# Fitting a minibinder to a phosphomevalonate dehydratase small subunit-like domain

A surface that mixes nonpolar and polar groups poses two problems at once: a binder has to cover the oily side chains closely, and it has to offer partners to the polar groups it takes out of water. The site considered here was such a mixture, a mostly helical patch where leucine, methionine and aromatic rings lay among hydroxyl groups, an amide and a carboxylate. It belonged to a phosphomevalonate dehydratase small subunit-like domain-containing protein from the Terrabacteria group.

Target sequence: MKEFKGRVVIPGQCSAKALVSHVGFNTLASYQTSFLTGDKKATCSDQNNPDIYKKPMAGVALCLPQTIGSTTGGMILYTAADYGRQPACMLFSGPIDSIGAAGVLLADIWTDAKMPTIDSLGEEFLSYVQTGMQITVRDGGVVEVSE

Starting minibinder, 64 residues: NDEVDETDPSPAGIERNMRRYKRQLAELIKQLIIAKNAGDAVESARTEAKMFETVGKMEEADRQ

Predicted complex (target, then binder):
Amino acid sequence: MKEFKGRVVIPGQCSAKALVSHVGFNTLASYQTSFLTGDKKATCSDQNNPDIYKKPMAGVALCLPQTIGSTTGGMILYTAADYGRQPACMLFSGPIDSIGAAGVLLADIWTDAKMPTIDSLGEEFLSYVQTGMQITVRDGGVVEVSE
Amino acid sequence: NDEVDETDPSPAGIERNMRRYKRQLAELIKQLIIAKNAGDAVESARTEAKMFETVGKMEEADRQ
């Protein structure tokens, strides 16, 4: 059981099971099948991400180093939030990239979805957290990880 | 409803335009997925350009 601290990008609190990607998160590839088929669990369709492929993304504490893909990738994340299929929170080990930043900001201003976003949690955070662990996000960029 | 008045400054008009732009963006995302799966780089680029234009209209409507 450990506590980590990062920078608040989007404020808010949540509690959710971790889904951990040790590689960049491609928003379009990950959400593609959900958007085409209506899958509300948003089962990840990115075959190039073995950490999260075929796992549901809706409502998880998504732990990742960065987002990758097209410059439109933030619009994909916004649209996932607009459909209610977003992660419960986005927890970045490094500084948030421009694709991720656009996505979480657009979701915050244009949807009712709550998607607290913390960045700069450090590589120790991403190494420690495992898929299925309990994540609690508290005010001030505090992230608690437990079994 | 087909009342497209993108200049309507009323709260109801702004909300109606925002809903329309959100629908347009969602359709463009489906078109983008289809174009990328087909390997159609020209159509992908055209679709992405329309997505940026739509978001630009959403930003403009939100500023009112």

The binder met the site with two helices. On helix 1, Leu25, Ile29, Leu32 and Ile33 covered a surface that included target Leu28, Phe35, Ile76 and Tyr78, while binder Lys22 reached target Asp82 and Trp110. On helix 2, Glu48, Met51 and Phe52 gathered around target Thr72, and binder Val55, Met58 and Glu59 lay against target Trp110.

All structures and outcomes here were computed rather than measured, and real binding may differ. Each mutant was made from the working design, meaning the best design up to that point, and was compared with it.

Mutant 1. V55N scored about the same as the starting design. Binder Val55, on helix 2, had rested against target Met75 and Trp110. Asparagine kept those contacts and added a hydrogen bond to target Tyr78, although hydrogen bonds from binder Asn37 to target Gln32 and from binder Glu48 to target Thr72 disappeared. Gains and losses may have balanced, and valine stayed.

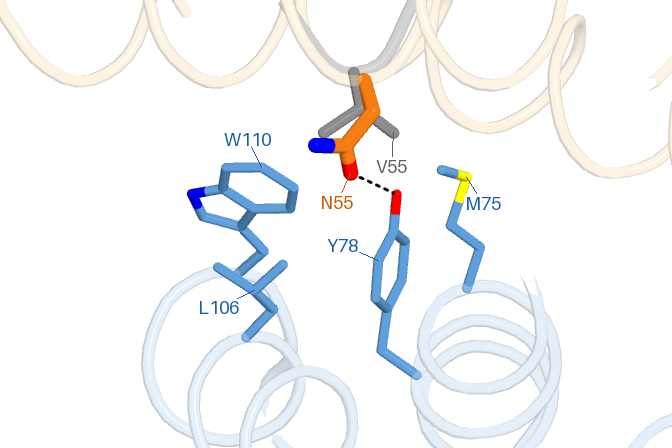
V55N beside target Met75, Tyr78 and Trp110, with the old side chain in gray, the new one in orange and target residues in blue. Here and below, any dashes link polar atoms that lie close in one sampled model; only those that persist from model to model count as bonds in the text.

Mutant 2. F52Y left predicted binding essentially unchanged. The binder's phenylalanine, on helix 2, had lain across target Thr71, Thr72 and Met75. Tyrosine formed a hydrogen bond to Thr71 but no longer packed against it. This looked like an even exchange, and the replacement was not kept.

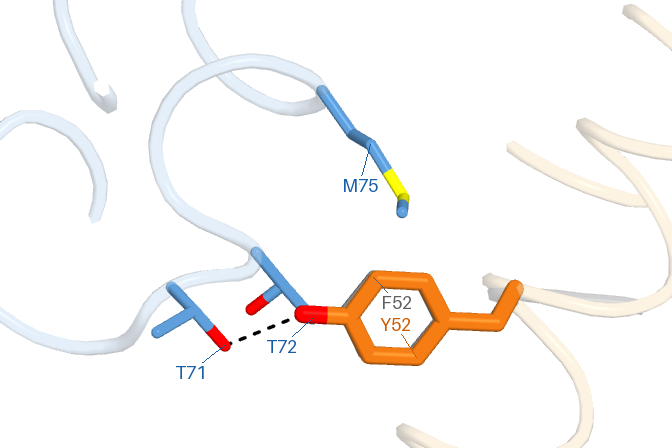
F52Y with target Thr71, Thr72 and Met75.

Mutant 3. A26L/V55D was neither favored nor disfavored by the calculation. On binder helix 1, Ala26 had only grazed target Tyr83, whereas the longer leucine reached both Tyr83 and Phe35. Binder Asp55 stayed against target Met75 and Trp110 and hydrogen-bonded to Tyr78. Added nonpolar contact may have offset the cost of partly burying a charge, but the effects were not separated. Neither replacement was carried forward.

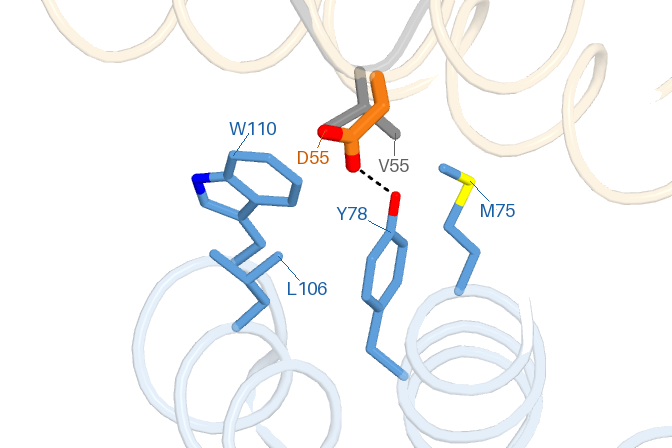
V55D among target Met75, Tyr78, Leu106 and Trp110.

Mutant 4. With N37S, the design was about as likely to bind as before, by the model. Binder Asn37, on helix 1, had made a hydrogen bond to target Gln32, which the shorter serine hardly reached. That bond seemed to be worth little, perhaps because water could serve as well. The starting sequence remained the working design.

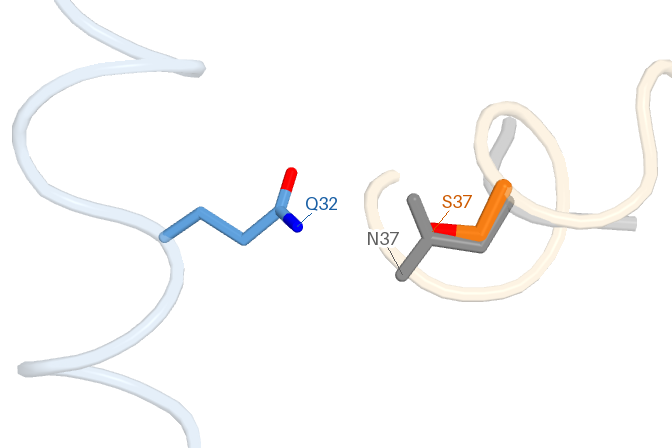
N37S next to target Gln32.

Mutant 5. F52H was predicted to bind far more tightly. Binder His52 preserved the ring's packing against target Thr71, Thr72 and Met75 and added a hydrogen bond to Thr71. Phenylalanine had offered that threonine only packing, and tyrosine only a hydrogen bond. The smaller imidazole ring supplied both, a plausible reason for its advantage beside this polar loop. Binder Asn37 lost its bond to target Gln32, evidently at little cost, and this mutant became the working design.

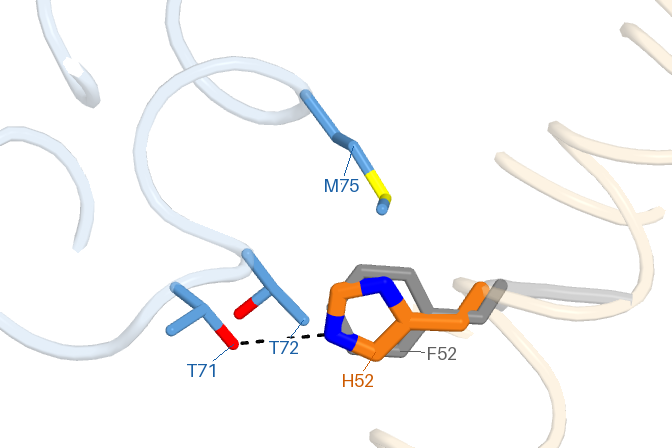
F52H with target Thr71, Thr72 and Met75.

Mutant 6. M51Y was far inferior by the score and was discarded. Binder Met51, on helix 2, had fitted against target Thr72 and Met75. With tyrosine there, the model could not place the binder reliably, so no new contacts could be interpreted. A broad, rigid ring may not have fitted a space that suited a slender, flexible chain.

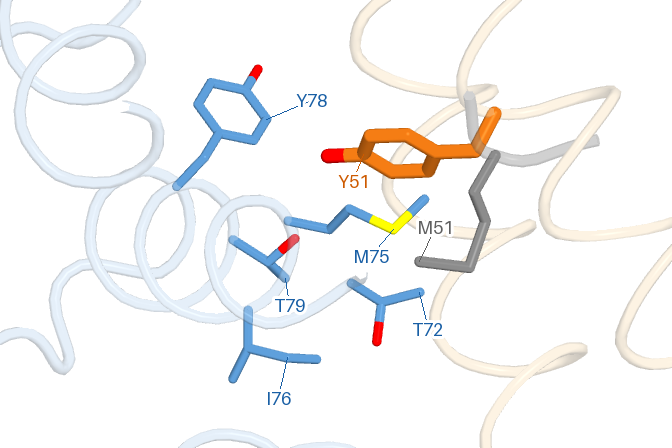
M51Y with target Thr72, Met75, Ile76, Tyr78 and Thr79.

Mutant 7. K36E made no appreciable difference to the score. Binder Lys36, on helix 1, had leaned on target Leu28, and glutamate largely gave up that contact. Neither this packing nor the sign of the charge appeared to matter much, and lysine stayed.

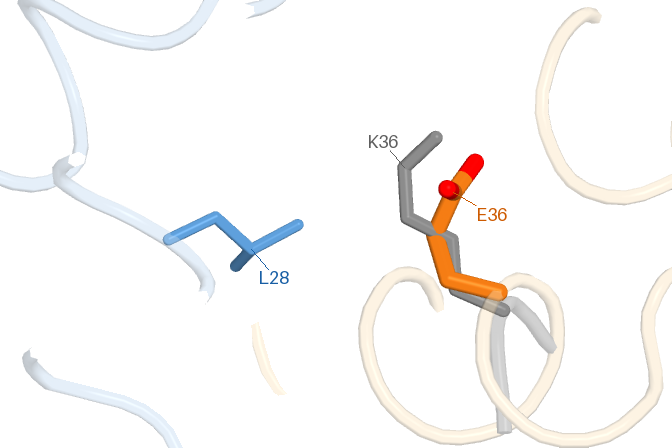
K36E next to target Leu28.

Mutant 8. N1S/A61L was favored by the calculation. Binder position 1 lay in the N-terminal loop and position 61 in helix 2, and neither touched the target consistently before or after, so the contacts did not explain the gain. Both replacements entered the working design, with their separate contributions unknown.

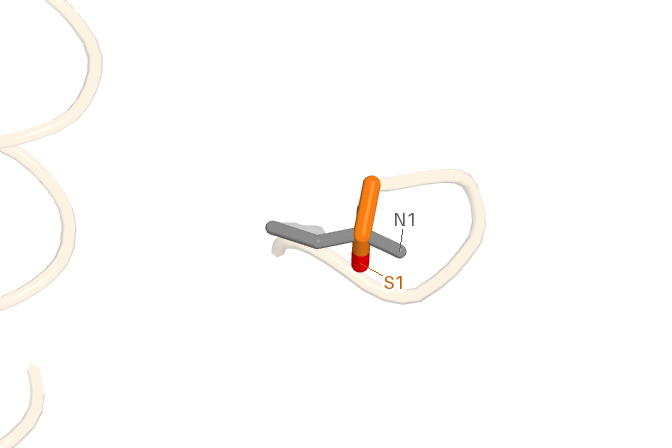
N1S, with no target residue near enough to be drawn.

Mutant 9. D62S made the design more likely to bind, by the model. Near the end of binder helix 2, Asp62 had only brushed target Trp110, whereas serine formed a hydrogen bond to it. A small, neutral hydroxyl was probably easier to seat beside the tryptophan than a strongly hydrated carboxylate. Ser62 was carried forward.

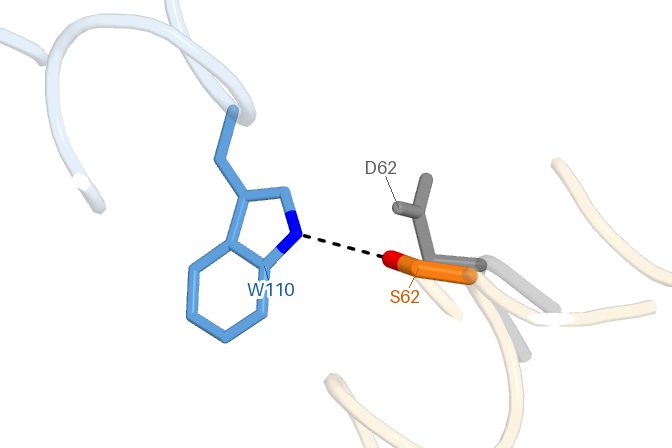
D62S beside target Trp110.

Mutant 10. L25E/M51L was predicted to bind far more weakly and was dropped. Binder Leu25, on helix 1, had covered target Met75 and Tyr78, while binder Met51 met target Thr72 and Met75. No trustworthy arrangement of the complex emerged. A carboxylate driven into a nonpolar patch could have been responsible, as could a branched side chain at position 51, or both.

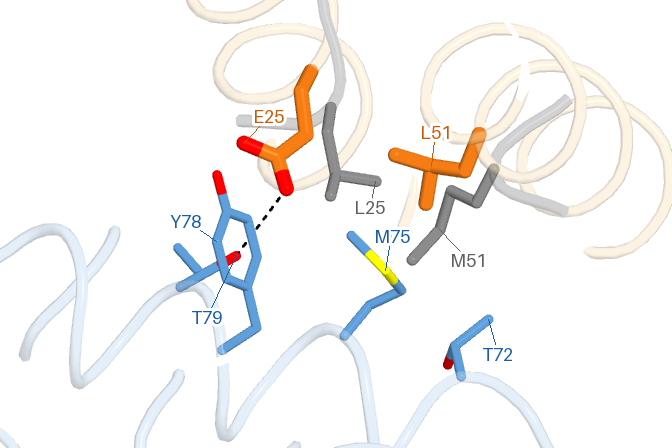
L25E/M51L with target Thr72, Met75, Tyr78 and Thr79.

Mutant 11. E59A came out level with the working design by the score. Binder Glu59, on helix 2, had lain against target Trp110, and alanine scarcely reached it. This particular contact with the tryptophan therefore seemed dispensable, but removing it brought no benefit and glutamate remained.

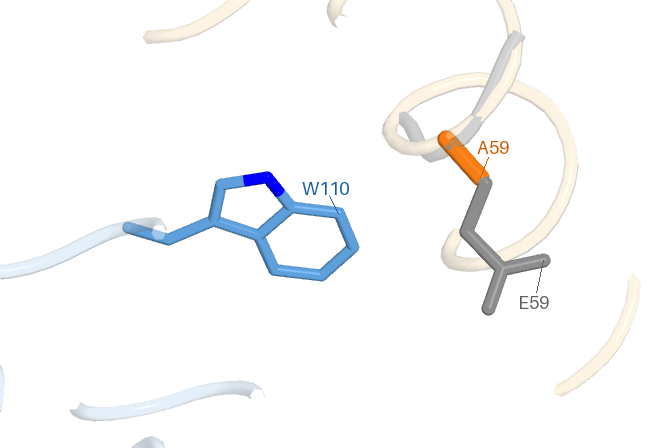
E59A beside target Trp110.

Mutant 12. The calculation was indifferent to S10T. Neither serine nor threonine at this binder loop position made lasting contact with the target. Elsewhere, binder Met58 picked up a contact with target Tyr78, to no evident advantage, and the replacement was set aside.

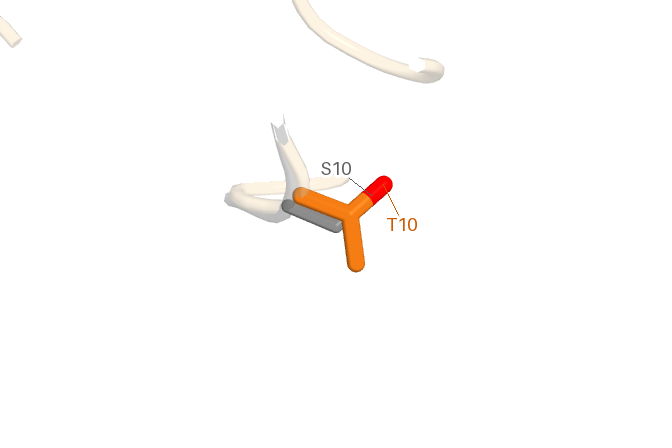
S10T, with no target residue close enough to appear.

Mutant 13. A45E was predicted to bind about as tightly as the working design. Although binder position 45 belonged to helix 2, neither side chain engaged the target steadily. The new charge presumably remained in water, and alanine was retained.

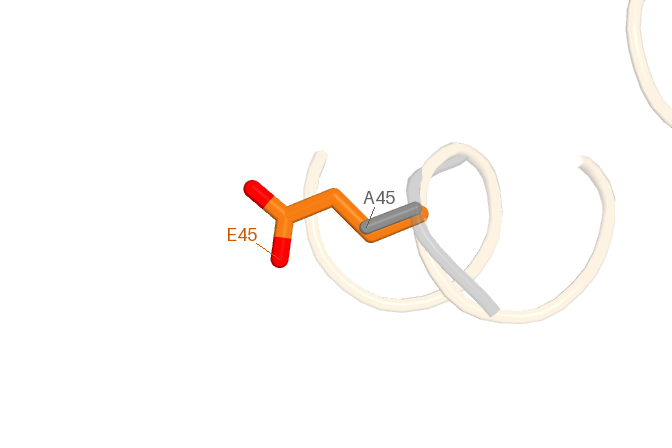
A45E, with no target residue within drawing distance.

Mutant 14. M58G was disfavored by the calculation. Binder Met58, on helix 2, had pressed against target Trp110, and glycine left almost nothing to touch it. Binder Glu59 and Ser62 also lost their hold on that tryptophan, although binder Met18 gained a contact there. Glycine tends to loosen helices, which might explain why the losses spread to its neighbors. Methionine stayed.

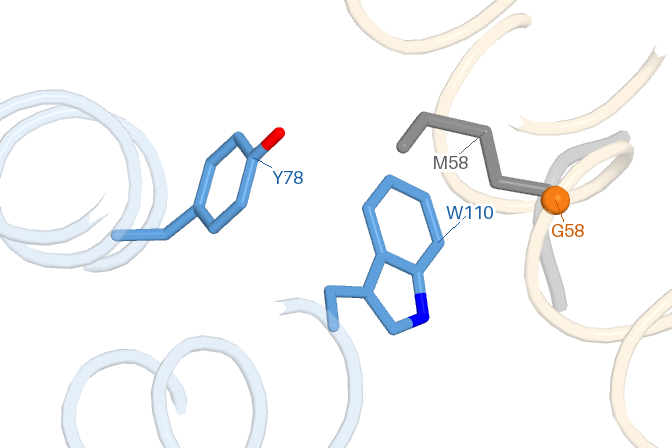
M58G with target Tyr78 and Trp110.

Mutant 15. E59F produced no clear change in predicted binding. Phenylalanine kept the binder's contact with target Trp110 and extended it to target Leu106. Since alanine, glutamate and phenylalanine all scored alike, position 59 appeared to be a tolerant site where extra contact earned little. The working design was unchanged.

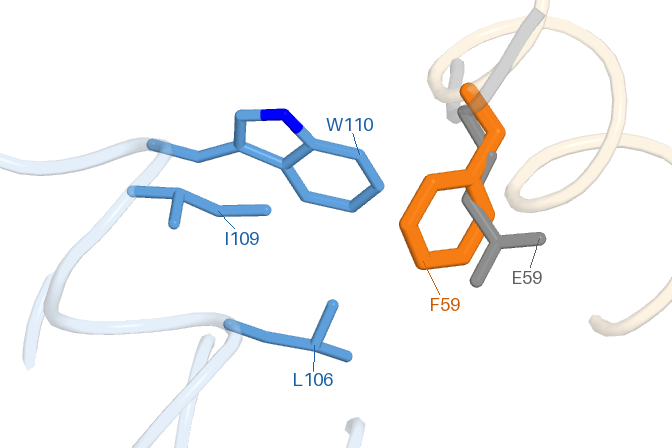
E59F near target Leu106, Ile109 and Trp110.

Mutant 16. K36E/E48D was less likely to bind, by the model, and was not adopted. Binder Glu36 again made only glancing contact with target Leu28. On helix 2, binder Glu48 had hydrogen-bonded to target Ser70 and Thr72; aspartate, one methylene shorter, still touched Thr72 but made neither bond. Binder His52 also lost its hydrogen bond and packing with target Thr71, and binder Leu25 came away from target Met75. Because K36E alone had been neutral in an earlier working design, the shortened side chain at position 48 was the likelier cause.

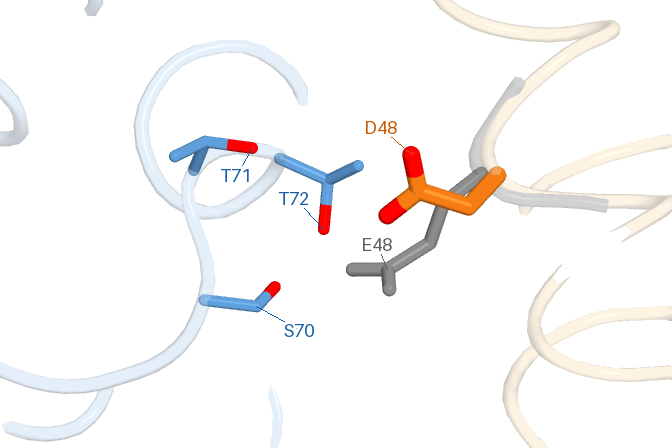
E48D with target Ser70, Thr71 and Thr72.

Mutant 17. M51L/M58Y was strongly disfavored by the calculation, and both methionines were kept. Binder Met51 had contacted target Thr72 and Met75, and binder Met58 had contacted target Trp110, but the mutant's placement was too uncertain to describe. Every mutant that altered Met51 had fared very badly, which suggested a demanding fit there. Leucine was never tried alone, however, so M58Y could have contributed.

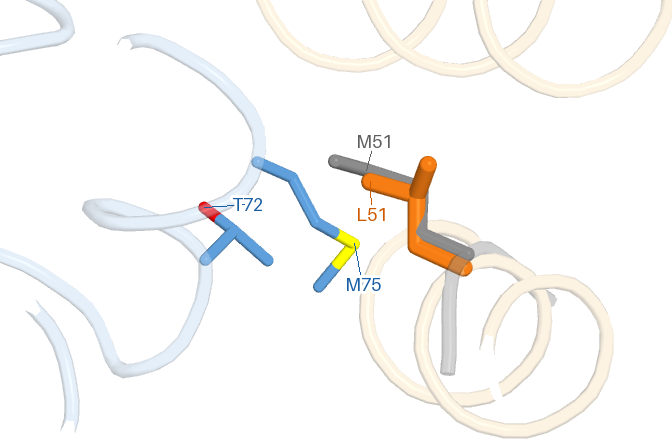
M51L with target Thr72 and Met75.

Mutant 18. V55N, now made in a working design carrying N1S/F52H/A61L/D62S, was predicted to bind far more weakly. Binder Asn55 still touched target Met75 but lost valine's contact with Trp110, and the hydrogen bond to target Tyr78 seen in mutant 1 did not form. A salt bridge from binder Lys22 to target Asp82 and contact between binder Met58 and target Tyr78 did not compensate. The amide may have been left without a partner in nonpolar surroundings. Valine stayed: a replacement tolerated in one sequence had proved costly in a close relative.

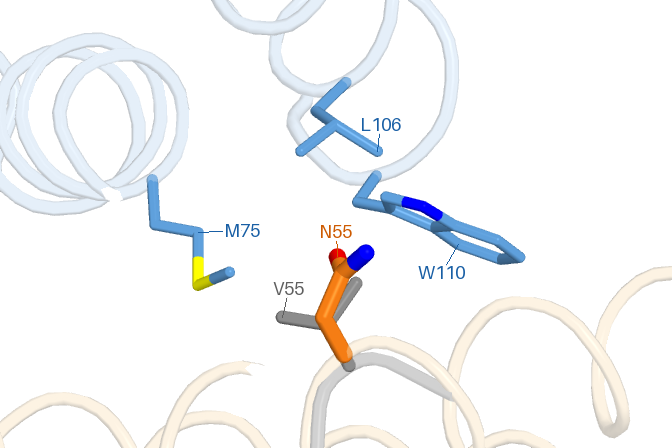
V55N with target Met75, Leu106 and Trp110.

The best design overall was mutant 9, which carried N1S/F52H/A61L/D62S. It was far superior to the starting design by the score, and its interface was predicted with confidence.

Final sequence: SDEVDETDPSPAGIERNMRRYKRQLAELIKQLIIAKNAGDAVESARTEAKMHETVGKMEELSRQ

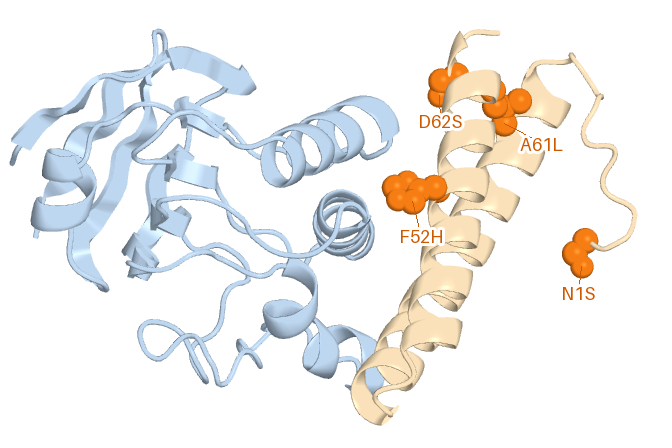
The whole final complex, with the target in pale blue, the binder in pale orange and the side chains of N1S/F52H/A61L/D62S as orange spheres.

Taken together, the predictions favored a nonpolar center with well-placed hydrogen bonds at either end. Binder Leu25, Ile29, Leu32 and Ile33 formed the nonpolar face of helix 1, with Lys22 reaching the backbone of target Trp110, although none of these was tested alone. On helix 2, the model preferred flexible Met51 against target Thr72 and Met75, compact, nonpolar Val55 against target Met75 and Trp110, and the long side chain of Met58 on that same tryptophan.

At the target's hydroxyl-rich stretch from Ser70 to Thr72, the predictions favored the reach of binder Glu48 and, most clearly, the small polar ring of binder His52, which could pack and hydrogen-bond at once. At the other end they favored a small, neutral Ser62 on the binder beside target Trp110. Binder Ser1 and Leu61 were favored as a pair for reasons unexplained, while positions 10, 36, 37, 45 and 59 tolerated the single replacements tried. The changes to avoid, by the model, were a bulky ring at binder position 51, glycine at 58 and a polar group without a partner at 55. Shortening Glu48, putting a charge at 25, and placing leucine at 51 or tyrosine at 58 were also suspect, though each was seen only alongside another replacement.